User: The target is a polymerase nucleotidyl transferase domain-containing protein from Bacteroidota: MIEKSIILGLILKIANSINPDKIFLIGSYASGNANNDSDIDLLVIKETKEPKYKRSIEIQRLLIGTKLPVDVVVYTNEEFEKEKNKNYSFVNVAIQDAQLMYERK

The starting antibody Fv, numbered sequentially along each chain, is: VH: QVQLVQSGAEVKKPGSSVKVSCKASGYTLTGKLMHWVRQAPGQGLEWIGYIRFDDGGAEYNQKFKDKATITADESTNTAYMELSSLRSEDTAVYYCARRYDGPLYWGQGTLVTVSS VL: DIQMTQSPSTLSASVGDRVTITCSASSSILNVHWYQQKPGKAPKLLIYTTSHLASGVPARFSGSGSGTEFTLTISSLQPDDFATYYCHQDFLNQWTFGQGTKVEVK

Predicted structure:
């Protein structure tokens, strides 16, 4: 299990570096069933013109030195709202127990 | 709209037990966690713990680990909290609460009164 | 465990006053949420994620803060605002509440 203070520091590092609209913690850490093998799963909401497959690269490069097991997916606000309302979409499922960790003012 | 409806008020004698239920309903009800919180008369809010509906896993505030047992029935979308070995200081309003997409939704509260 | 301490415990105020309530965490946290509670009712969400106004909540309520210090402000107190206010941290589903601040008629 990765400690709370490490996850907190991770969220702040991403927020300060890329200035997203929102960061959700999703997956097993959000649902309370994480174990020693669990990844930290993040859903990041950020306006971007990049295609989906490139969006997480900036964040992954930011996190290389940390050696933390982090999975990041990035959606625009429009994509997030649309997908949230689609039954059984990745976003619809992920948001169920998601914890909003950061939202830009 | 998410609604959390709790079982009715209970009056219990010291040493007995009580089981409070919380049924979740609504068209946005797909979350897995249900939290329990208590509030003694004139006091603040205390977190008791939570249950996951999908696998029945529970986590507790250490203060309540020997007092409360939280369970869930996924088929009825109902969480339960049993309080054992009741004492007068267990007199409180007990709330269930669930998070969905930011906001926290609260049940109406269940008053448990422990008196001889 | 993260302890949350509110200040003041009780605040006497008049309609029209600017009211400020603070919440201090025992260690750094990302966010607090603020709730209003009236006797016999469940807590009502006012502010989520430190500074975001909940749906249907009047604009006179605002929140701010970071690290260990967080603030709820009511810019011009209204009669409906006499109530008890709680801060709440929920990092990784281990919840802690402040002890509450009762705002009452001066």
């Amino acid at each position: 299990m990765i400690e709370k203070s490490i996850i907190l520091g991770l969220i702040l590092k991403i927020a300060n570096s890329i200035n997203p609209d929102k960061i959700f913690l999703i997956g097993s850490y959000a649902s309370g069933n994480a174990n020693n093998d669990s990844d930290i799963d993040l859903l990041v909401i950020k306006e971007t013109k990049e295609p989906k497959y490139k969006r997480s690269i900036e964040i992954q490069r930011l996190l290389i030195g940390t050696k933390l097991p982090v999975d990041v997916v990035v959606y625009t606000n429009e994509e997030f709202e649309k997908e949230k309302n689609k039954n059984y979409s990745f976003v619809n499922v992920a948001i169920q127990d998601a914890q909003l960790m950061y939202e830009r003012k | 709209q998410v609604q959390l409806v709790q079982s009715g008020a209970e009056v219990k004698k010291p040493g007995s037990s009580v089981k409070v239920s919380c049924k979740a309903s609504g068209y946005t009800l797909t979350g897995k966690l249900m939290h329990w919180v208590r509030q003694a008369p004139g006091q603040g809010l205390e977190w008791i713990g939570y249950i996951r509906f999908d696998d029945g896993g529970a986590e507790y505030n250490q203060k309540f680990k020997d007092k409360a047992t939280i369970t869930a029935d996924e088929s009825t979308n109902t969480a339960y909290m049993e309080l054992s070995s009741l004492r007068s200081e267990d007199t409180a309003v007990y709330y269930c609460a669930r998070r969905y997409d930011g906001p926290l939704y609260w049940g109406q509260g269940t008053l448990v009164t422990v008196s001889s | 465990d993260i302890q949350m301490t509110q200040s003041p415990s009780t605040l006497s105020a008049s309609v029209g006053d600017r009211v400020t309530i603070t919440c201090s965490a025992s260690s750094s946290i990302l966010n607090v949420h603020w709730y209003q509670q009236k006797p016999g009712k469940a807590p009502k969400l006012l502010i989520y994620t430190t500074s975001h106004l909940a749906s249907g909540v009047p604009a006179r309520f605002s929140g701010s803060g970071s690290g260990t210090e967080f603030t709820l402000t009511i810019s011009s107190l209204q009669p409906d605002d006499f109530a008890t206010y709680y801060c709440h941290q929920d990092f990784l589903n281990q919840w802690t509440f402040g002890q509450g601040t009762k705002v009452e008629v001066k």

Reply: All structures and outcomes here are computed predictions, not measurements.

User: What happens with heavy p.Leu29Phe, p.Lys32Asn and p.Asp101Tyr?

Reply: Together they are expected to enhance affinity, and this mutant becomes the incumbent. Heavy Leu29 has no stable contact, whereas Phe29 lies against target Tyr88, Asn92 and Gln96. Heavy Asn32 keeps the backbone hydrogen bond to target Asp97 and adds bonds to Asn33 and the Ser31 backbone. Heavy Tyr101 trades a salt bridge with target Lys84 for a hydrogen bond and also reaches Phe80 and Ile95. Any of the three could supply the gain.

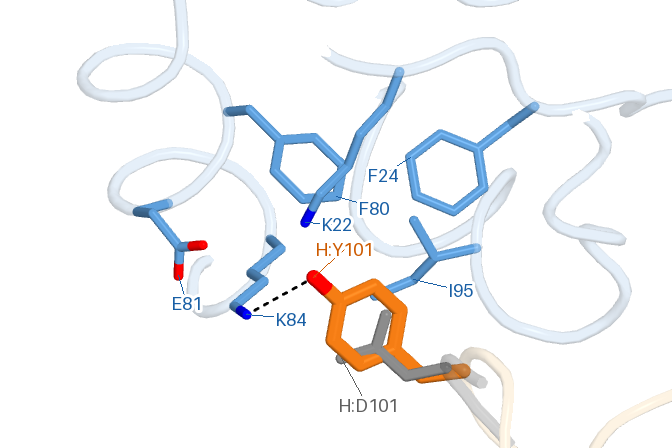
Heavy p.Asp101Tyr near target Phe80, Lys84 and Ile95, with the old side chain gray, the new one orange and target residues blue. Dashes in these pictures mark polar contacts in a single prediction; some don't hold up in repeat predictions, and the text doesn't count them.

User: What about heavy p.Phe29Tyr with light p.Asp90Thr?

Reply: The pair is predicted to be severely damaging, so the incumbent stays. Heavy Phe29 rests on target Tyr88, Asn92 and Gln96, while light Asp90 hydrogen-bonds to target Gln99 through both backbone and side chain. The mutant cannot be placed reliably, so its contacts are unknown.

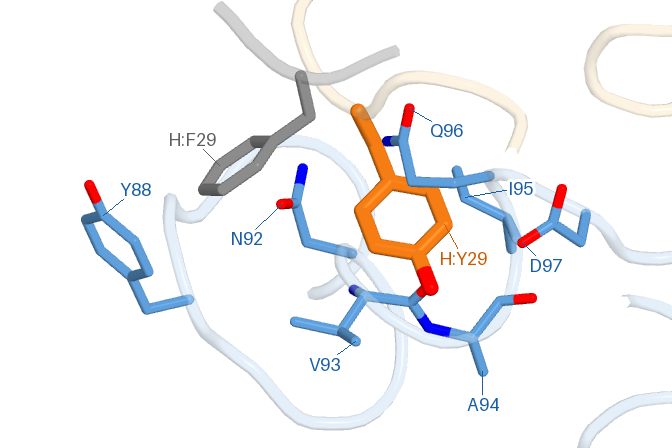
Heavy p.Phe29Tyr laid onto the earlier design's pose, near target Tyr88, Asn92 and Gln96.

User: And heavy p.Tyr101Glu with p.Gly102Ser?

Reply: This is predicted to be advantageous, and both mutations carry forward. Heavy Glu101 gives up the tyrosine's packing but restores a salt bridge to target Lys84. Heavy Ser102 grazes target Leu100, where glycine has no stable contact. A long acidic side chain may suit Lys84 better than a ring, though the serine could also contribute.

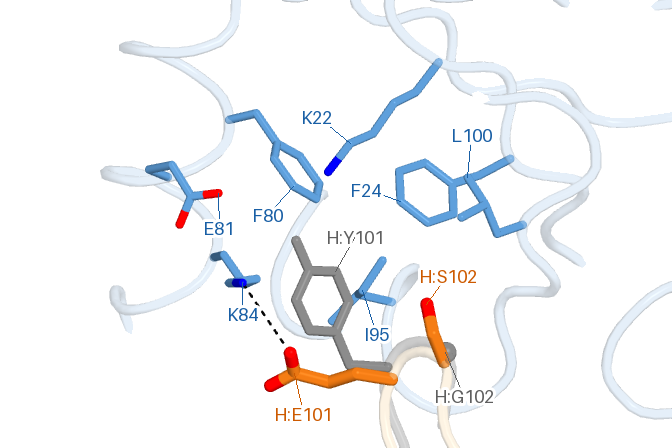
Heavy p.Tyr101Glu and p.Gly102Ser near target Lys84, Ile95 and Leu100.

User: How do light p.Ser51Gly and p.Asp90Ser fare?

Reply: They are expected to reduce affinity sharply and are dropped. Light Gly51 only brushes target Lys105, against which the serine packs. Light Ser90 loses both of the aspartate's hydrogen bonds to target Gln99, and heavy Asn32 loses its bond to target Ser31. Serine may be too short to hold Gln99, but neither mutation is isolated.

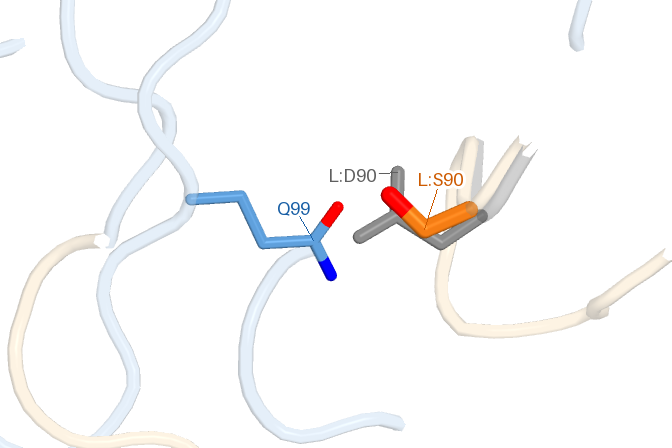
Light p.Asp90Ser beside target Gln99.

User: What comes of heavy p.Asp55Leu with light p.Tyr48Gly?

Reply: They are predicted to be tolerated, with no clear gain, so the incumbent stands. Heavy Leu55 packs against target Asn33, which the aspartate only skims, while light Gly48 loses the framework tyrosine's contact with target Leu100. Heavy Asn32 also loses its bonds to target Ser31 and Asn33. Gains and losses may cancel, or each may matter little.

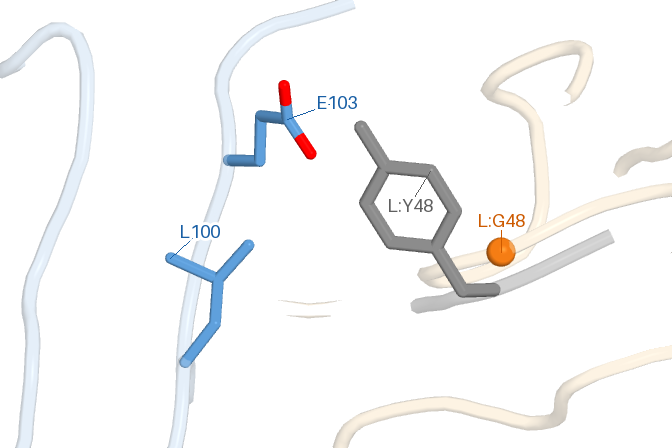
Light p.Tyr48Gly near target Leu100 and Glu103.

User: Suppose heavy p.Asn32Arg joins light p.Leu30Ile and p.Gln94Arg?

Reply: Affinity is expected to fall steeply, and none is kept. Heavy Arg32 replaces the asparagine's bonds with a salt bridge to target Asp97 and a hydrogen bond to Gln96. Light Ile30 keeps target Leu8 and Met101 but loses Ile11 and Leu12, and light Arg94 loses the glutamine's contact with target Lys4. Poorer hydrophobic coverage may outweigh the new charge pair.

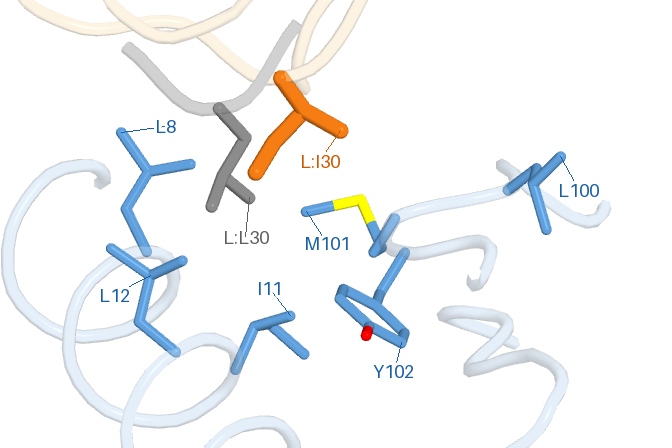
Light p.Leu30Ile near target Leu8, Ile11, Leu12 and Met101.

User: What about light p.Tyr48Glu and p.Leu92His?

Reply: This mutant is predicted to be highly damaging and is set aside. In the incumbent, light Tyr48 contacts target Leu100, and light Leu92 sits against target Lys4 and Ile7. No dependable pose emerges for the mutant. Since losing the tyrosine is tolerated in an earlier mutant, suspicion falls on the histidine or the added negative charge.

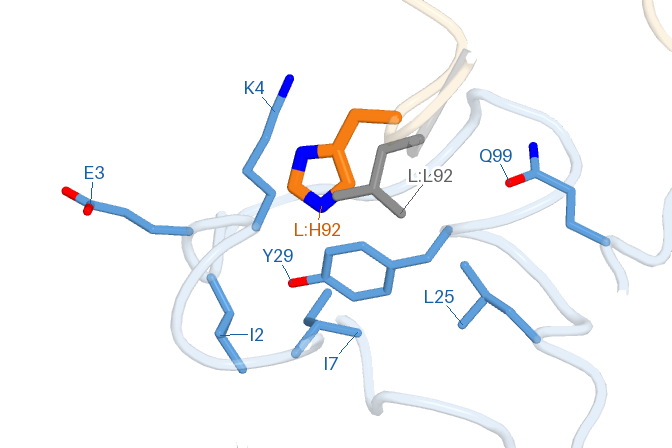
Light p.Leu92His near target Lys4, Ile7 and Gln99.

User: And heavy p.Phe29Val and p.Thr30Ile with light p.Ser51Gly?

Reply: Predicted affinity is about the same, and the incumbent remains. Heavy Val29 packs against target Tyr88 and Gln96, whereas Phe29 in this incumbent only grazes Gln96, as does either residue at heavy position 30. Light Gly51 loses target Lys105. That this glycine is tolerated here suggests light p.Asp90Ser drives the loss when those two are paired.

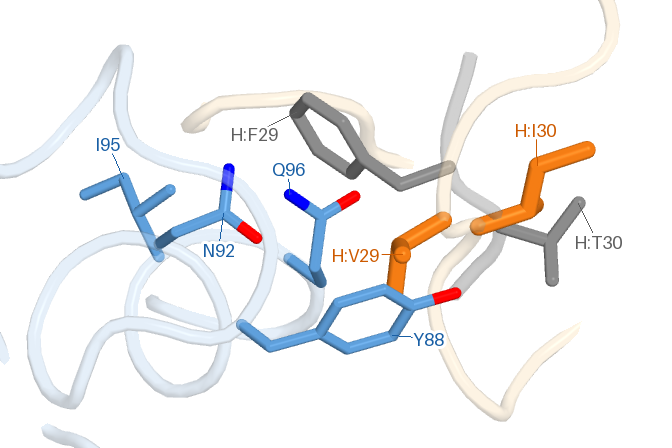
Heavy p.Phe29Val and p.Thr30Ile near target Tyr88 and Gln96.

User: What do heavy p.Asn32His and p.Tyr50Val do?

Reply: They are expected to reduce affinity and are not retained. Heavy His32 keeps the backbone bond to target Asp97 but lacks the asparagine's bonds to Ser31 and Asn33. Heavy Val50 loses a faint contact with target Gly32, and heavy Arg52 shifts from target Gly32 to Ser31. The tyrosine may help position that arginine.

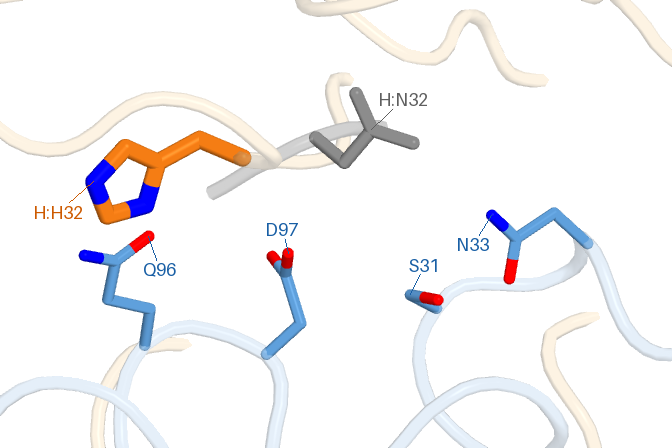
Heavy p.Asn32His near target Ser31, Asn33 and Asp97.

User: How about heavy p.Ser102Gly with light p.Thr49Asn and p.Leu92Val?

Reply: The combination is predicted to be damaging, leaving the incumbent in place. Light Asn49 contacts target Leu100 as threonine does, but the shorter light Val92 loses target Ile7. Heavy Gly102 gives up a slight touch on target Leu100, and neighbouring heavy Glu101 loses its salt bridge to target Lys84. Lost packing or lost charge pairing could each explain it.

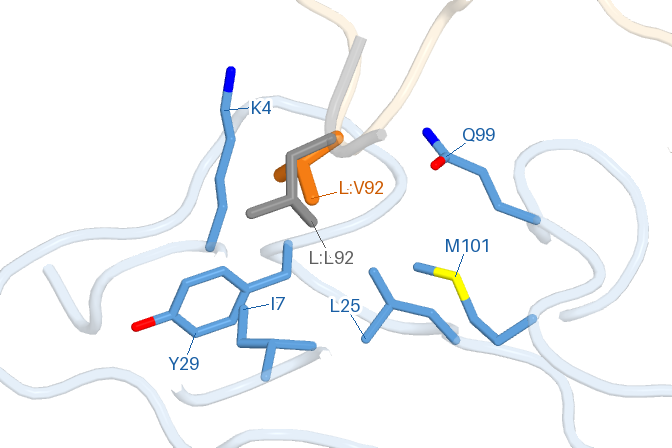
Light p.Leu92Val near target Lys4, Ile7 and Gln99.

User: What of light p.Ile29Tyr, p.Asn31Asp and p.Phe91Tyr?

Reply: A large reduction in affinity is expected, so all are discarded. Light Ile29 skims target Leu8, light Asn31 bonds to the target Met101 backbone, and light Phe91 nestles among target Lys4, Ile7, Leu8 and Met101. Extra bulk and polarity may suit this greasy patch poorly, but there is no trustworthy mutant pose to confirm that.

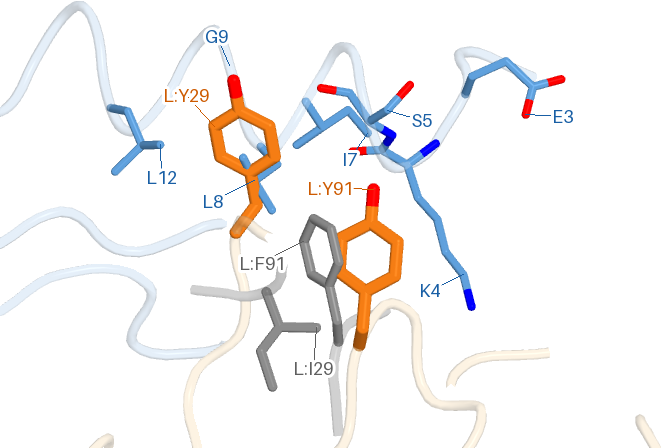
Light p.Phe91Tyr and p.Ile29Tyr laid onto the earlier design's pose, near target Lys4, Ile7 and Leu8.

User: And heavy p.Phe29Trp with light p.Leu92Glu?

Reply: These are predicted to be strongly damaging, and the incumbent holds. Heavy Trp29, like phenylalanine, hardly meets target Gln96. Light Glu92 loses the leucine's packing and its backbone bond to target Gln99, merely brushing Lys4 without a salt bridge. Light Leu30 also slips off target Ile11 and Leu12. Despite the nearby lysine, light position 92 seems to favor a hydrophobic residue.

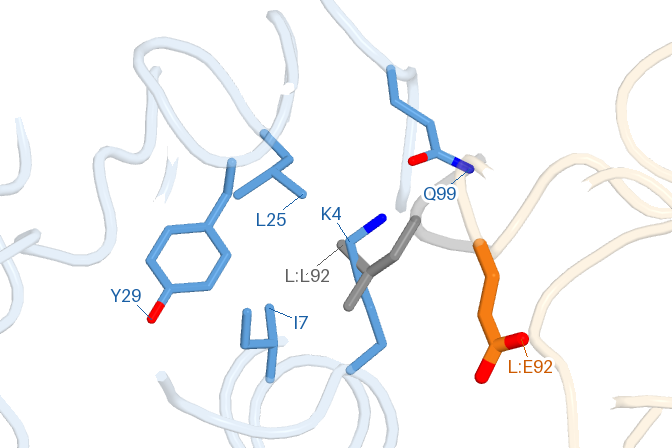
Light p.Leu92Glu near target Lys4, Ile7 and Gln99.

User: What follows from heavy p.Gly31Lys and light p.His52Lys?

Reply: The pair is expected to reduce affinity and is left behind. Heavy Lys31, like glycine, makes only glancing contacts. Light Lys52 swaps the histidine's bond to the target Glu103 backbone for a salt bridge with that residue and a bond to the Arg104 backbone. Heavy Asn32 shifts from target Ser31 and Asn33 to Gln96. These contacts do not clearly explain the decline.

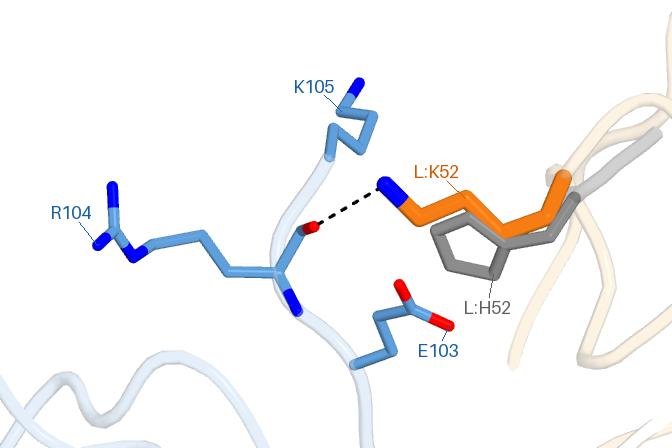
Light p.His52Lys near target Glu103, Arg104 and Lys105.

User: How does heavy p.Asp54Asn with light p.His52Ile compare?

Reply: It is predicted to be tolerated, without displacing the incumbent. Heavy Asn54 preserves the hydrogen bond to target Asn33, so the charge seems dispensable. Light Ile52 still leans on target Glu103 but cannot bond to its backbone. Losses elsewhere, including the backbone bond from light Leu92 to target Gln99, bring no evident net cost.

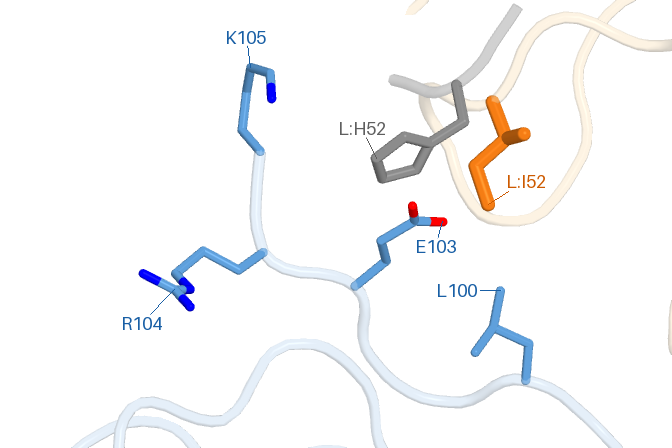
Light p.His52Ile near target Leu100 and Glu103.

User: What about heavy p.Arg99Lys with light p.Leu30Tyr and p.His52Tyr?

Reply: They are expected to reduce affinity greatly, and none carries forward. In the incumbent, heavy Arg99 meets target Gln99, light His52 meets target Glu103, and light Leu30 fits among target Leu8, Ile11, Leu12 and Met101. Tyrosine might crowd the leucine's site, but the mutant's placement is too uncertain to tell.

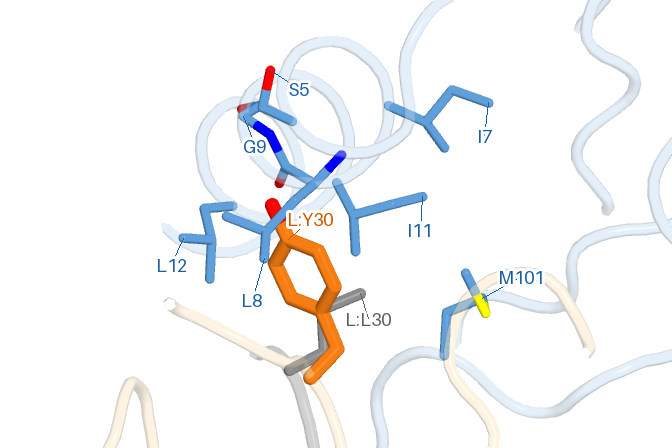
Light p.Leu30Tyr laid onto the earlier design's pose, near target Leu8, Ile11, Leu12 and Met101.

User: And heavy p.Gly31Leu and p.Leu33Glu with light p.Ile29Val?

Reply: Severe damage is predicted, so the incumbent continues. Heavy Leu33 packs against target Ser31, while heavy Gly31 and light Ile29 make only marginal contacts. The mutant has no reliable pose. Burying a charge or losing glycine's backbone freedom are possible causes.

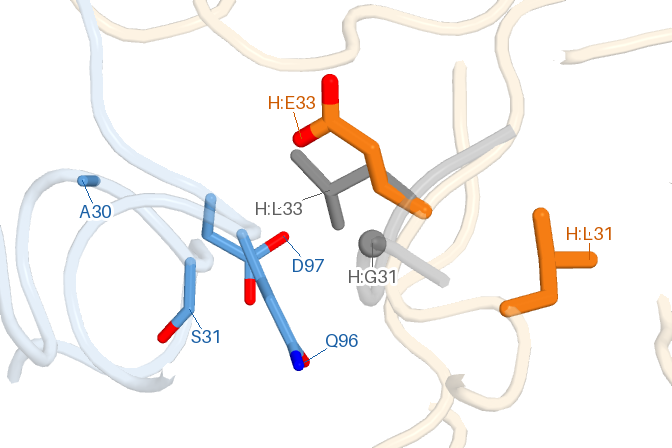
Heavy p.Leu33Glu and p.Gly31Leu laid onto the earlier design's pose, near target Ser31, Gln96 and Asp97.

User: What happens with light p.Thr49Ile and p.Asn93Leu?

Reply: They are expected to enhance affinity, making this mutant the incumbent. Light Ile49 keeps the threonine's contact with target Leu100. Light Leu93 gives up a hydrogen bond to the target Ala30 backbone and only grazes Ala30, Ser31 and Gly32. Heavy Arg52 gains a bond to target Asn33 as heavy Asn32 loses one. A more hydrophobic partner for Leu100 may help, though the contacts leave the cause open.

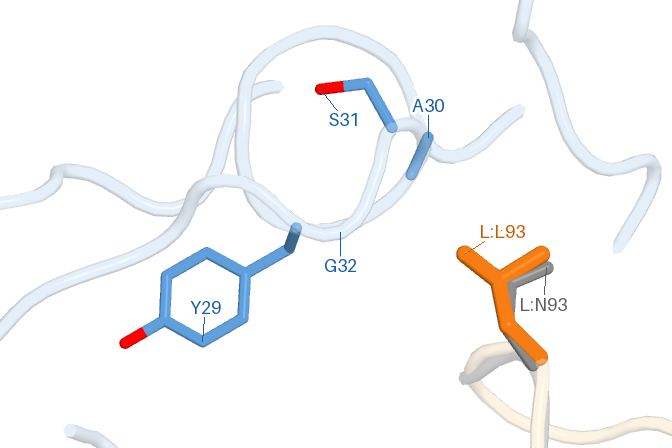
Light p.Asn93Leu near target Ala30, Ser31 and Gly32.

User: How do light p.Leu30Arg and p.Asp90Gly fare?

Reply: They are predicted to be very damaging and are not adopted. Arginine puts a charge where light Leu30 meets the target's hydrophobic patch, and glycine removes the light Asp90 side chain that bonds to target Gln99. Either could be responsible, and no credible pose separates them.

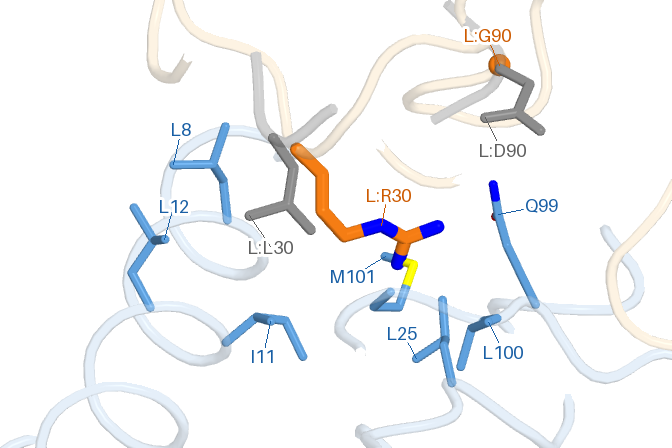
Light p.Leu30Arg and p.Asp90Gly laid onto the earlier design's pose, near target Leu8, Ile11, Gln99 and Met101.

User: Which design is best overall, and what does this target want?

Reply: The best carries heavy p.Leu29Phe, p.Lys32Asn, p.Asp101Glu and p.Gly102Ser with light p.Thr49Ile and p.Asn93Leu. It is predicted to be far better than the start, with a confidently modelled interface.

Its sequence is: VH: QVQLVQSGAEVKKPGSSVKVSCKASGYTFTGNLMHWVRQAPGQGLEWIGYIRFDDGGAEYNQKFKDKATITADESTNTAYMELSSLRSEDTAVYYCARRYESPLYWGQGTLVTVSS VL: DIQMTQSPSTLSASVGDRVTITCSASSSILNVHWYQQKPGKAPKLLIYITSHLASGVPARFSGSGSGTEFTLTISSLQPDDFATYYCHQDFLLQWTFGQGTKVEVK

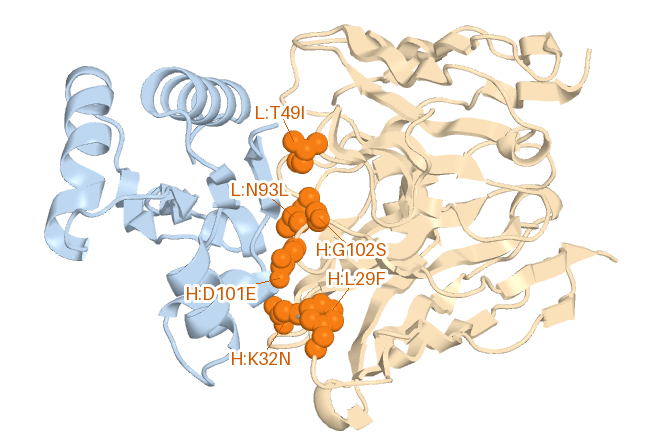
The whole final complex, with the target pale blue, the binder pale orange and side chains that differ from the start as orange spheres.

The predictions favor hydrophobic light-chain coverage of the target helix bearing Lys4, Ile7, Leu8, Ile11 and Leu12, plus nearby Met101. Light Leu30, Phe91 and Leu92 provide it, while light Asp90 hydrogen-bonds to target Gln99 and light Asn31 to the target Met101 backbone. Every mutant altering these light positions fares worse, although each carries other mutations too.

Around that core, they favor acidic heavy Glu101 opposite target Lys84, light Ile49 and heavy Ser102 against target Leu100, and heavy Arg52 donating hydrogen bonds to target Gly32 and Asn33. Heavy positions 29, 30, 54 and 55 appear to allow some variation. The predictions argue against charging or reshaping light Leu30 and Leu92, replacing light Asp90, or assuming that a new salt bridge will pay for contacts lost elsewhere.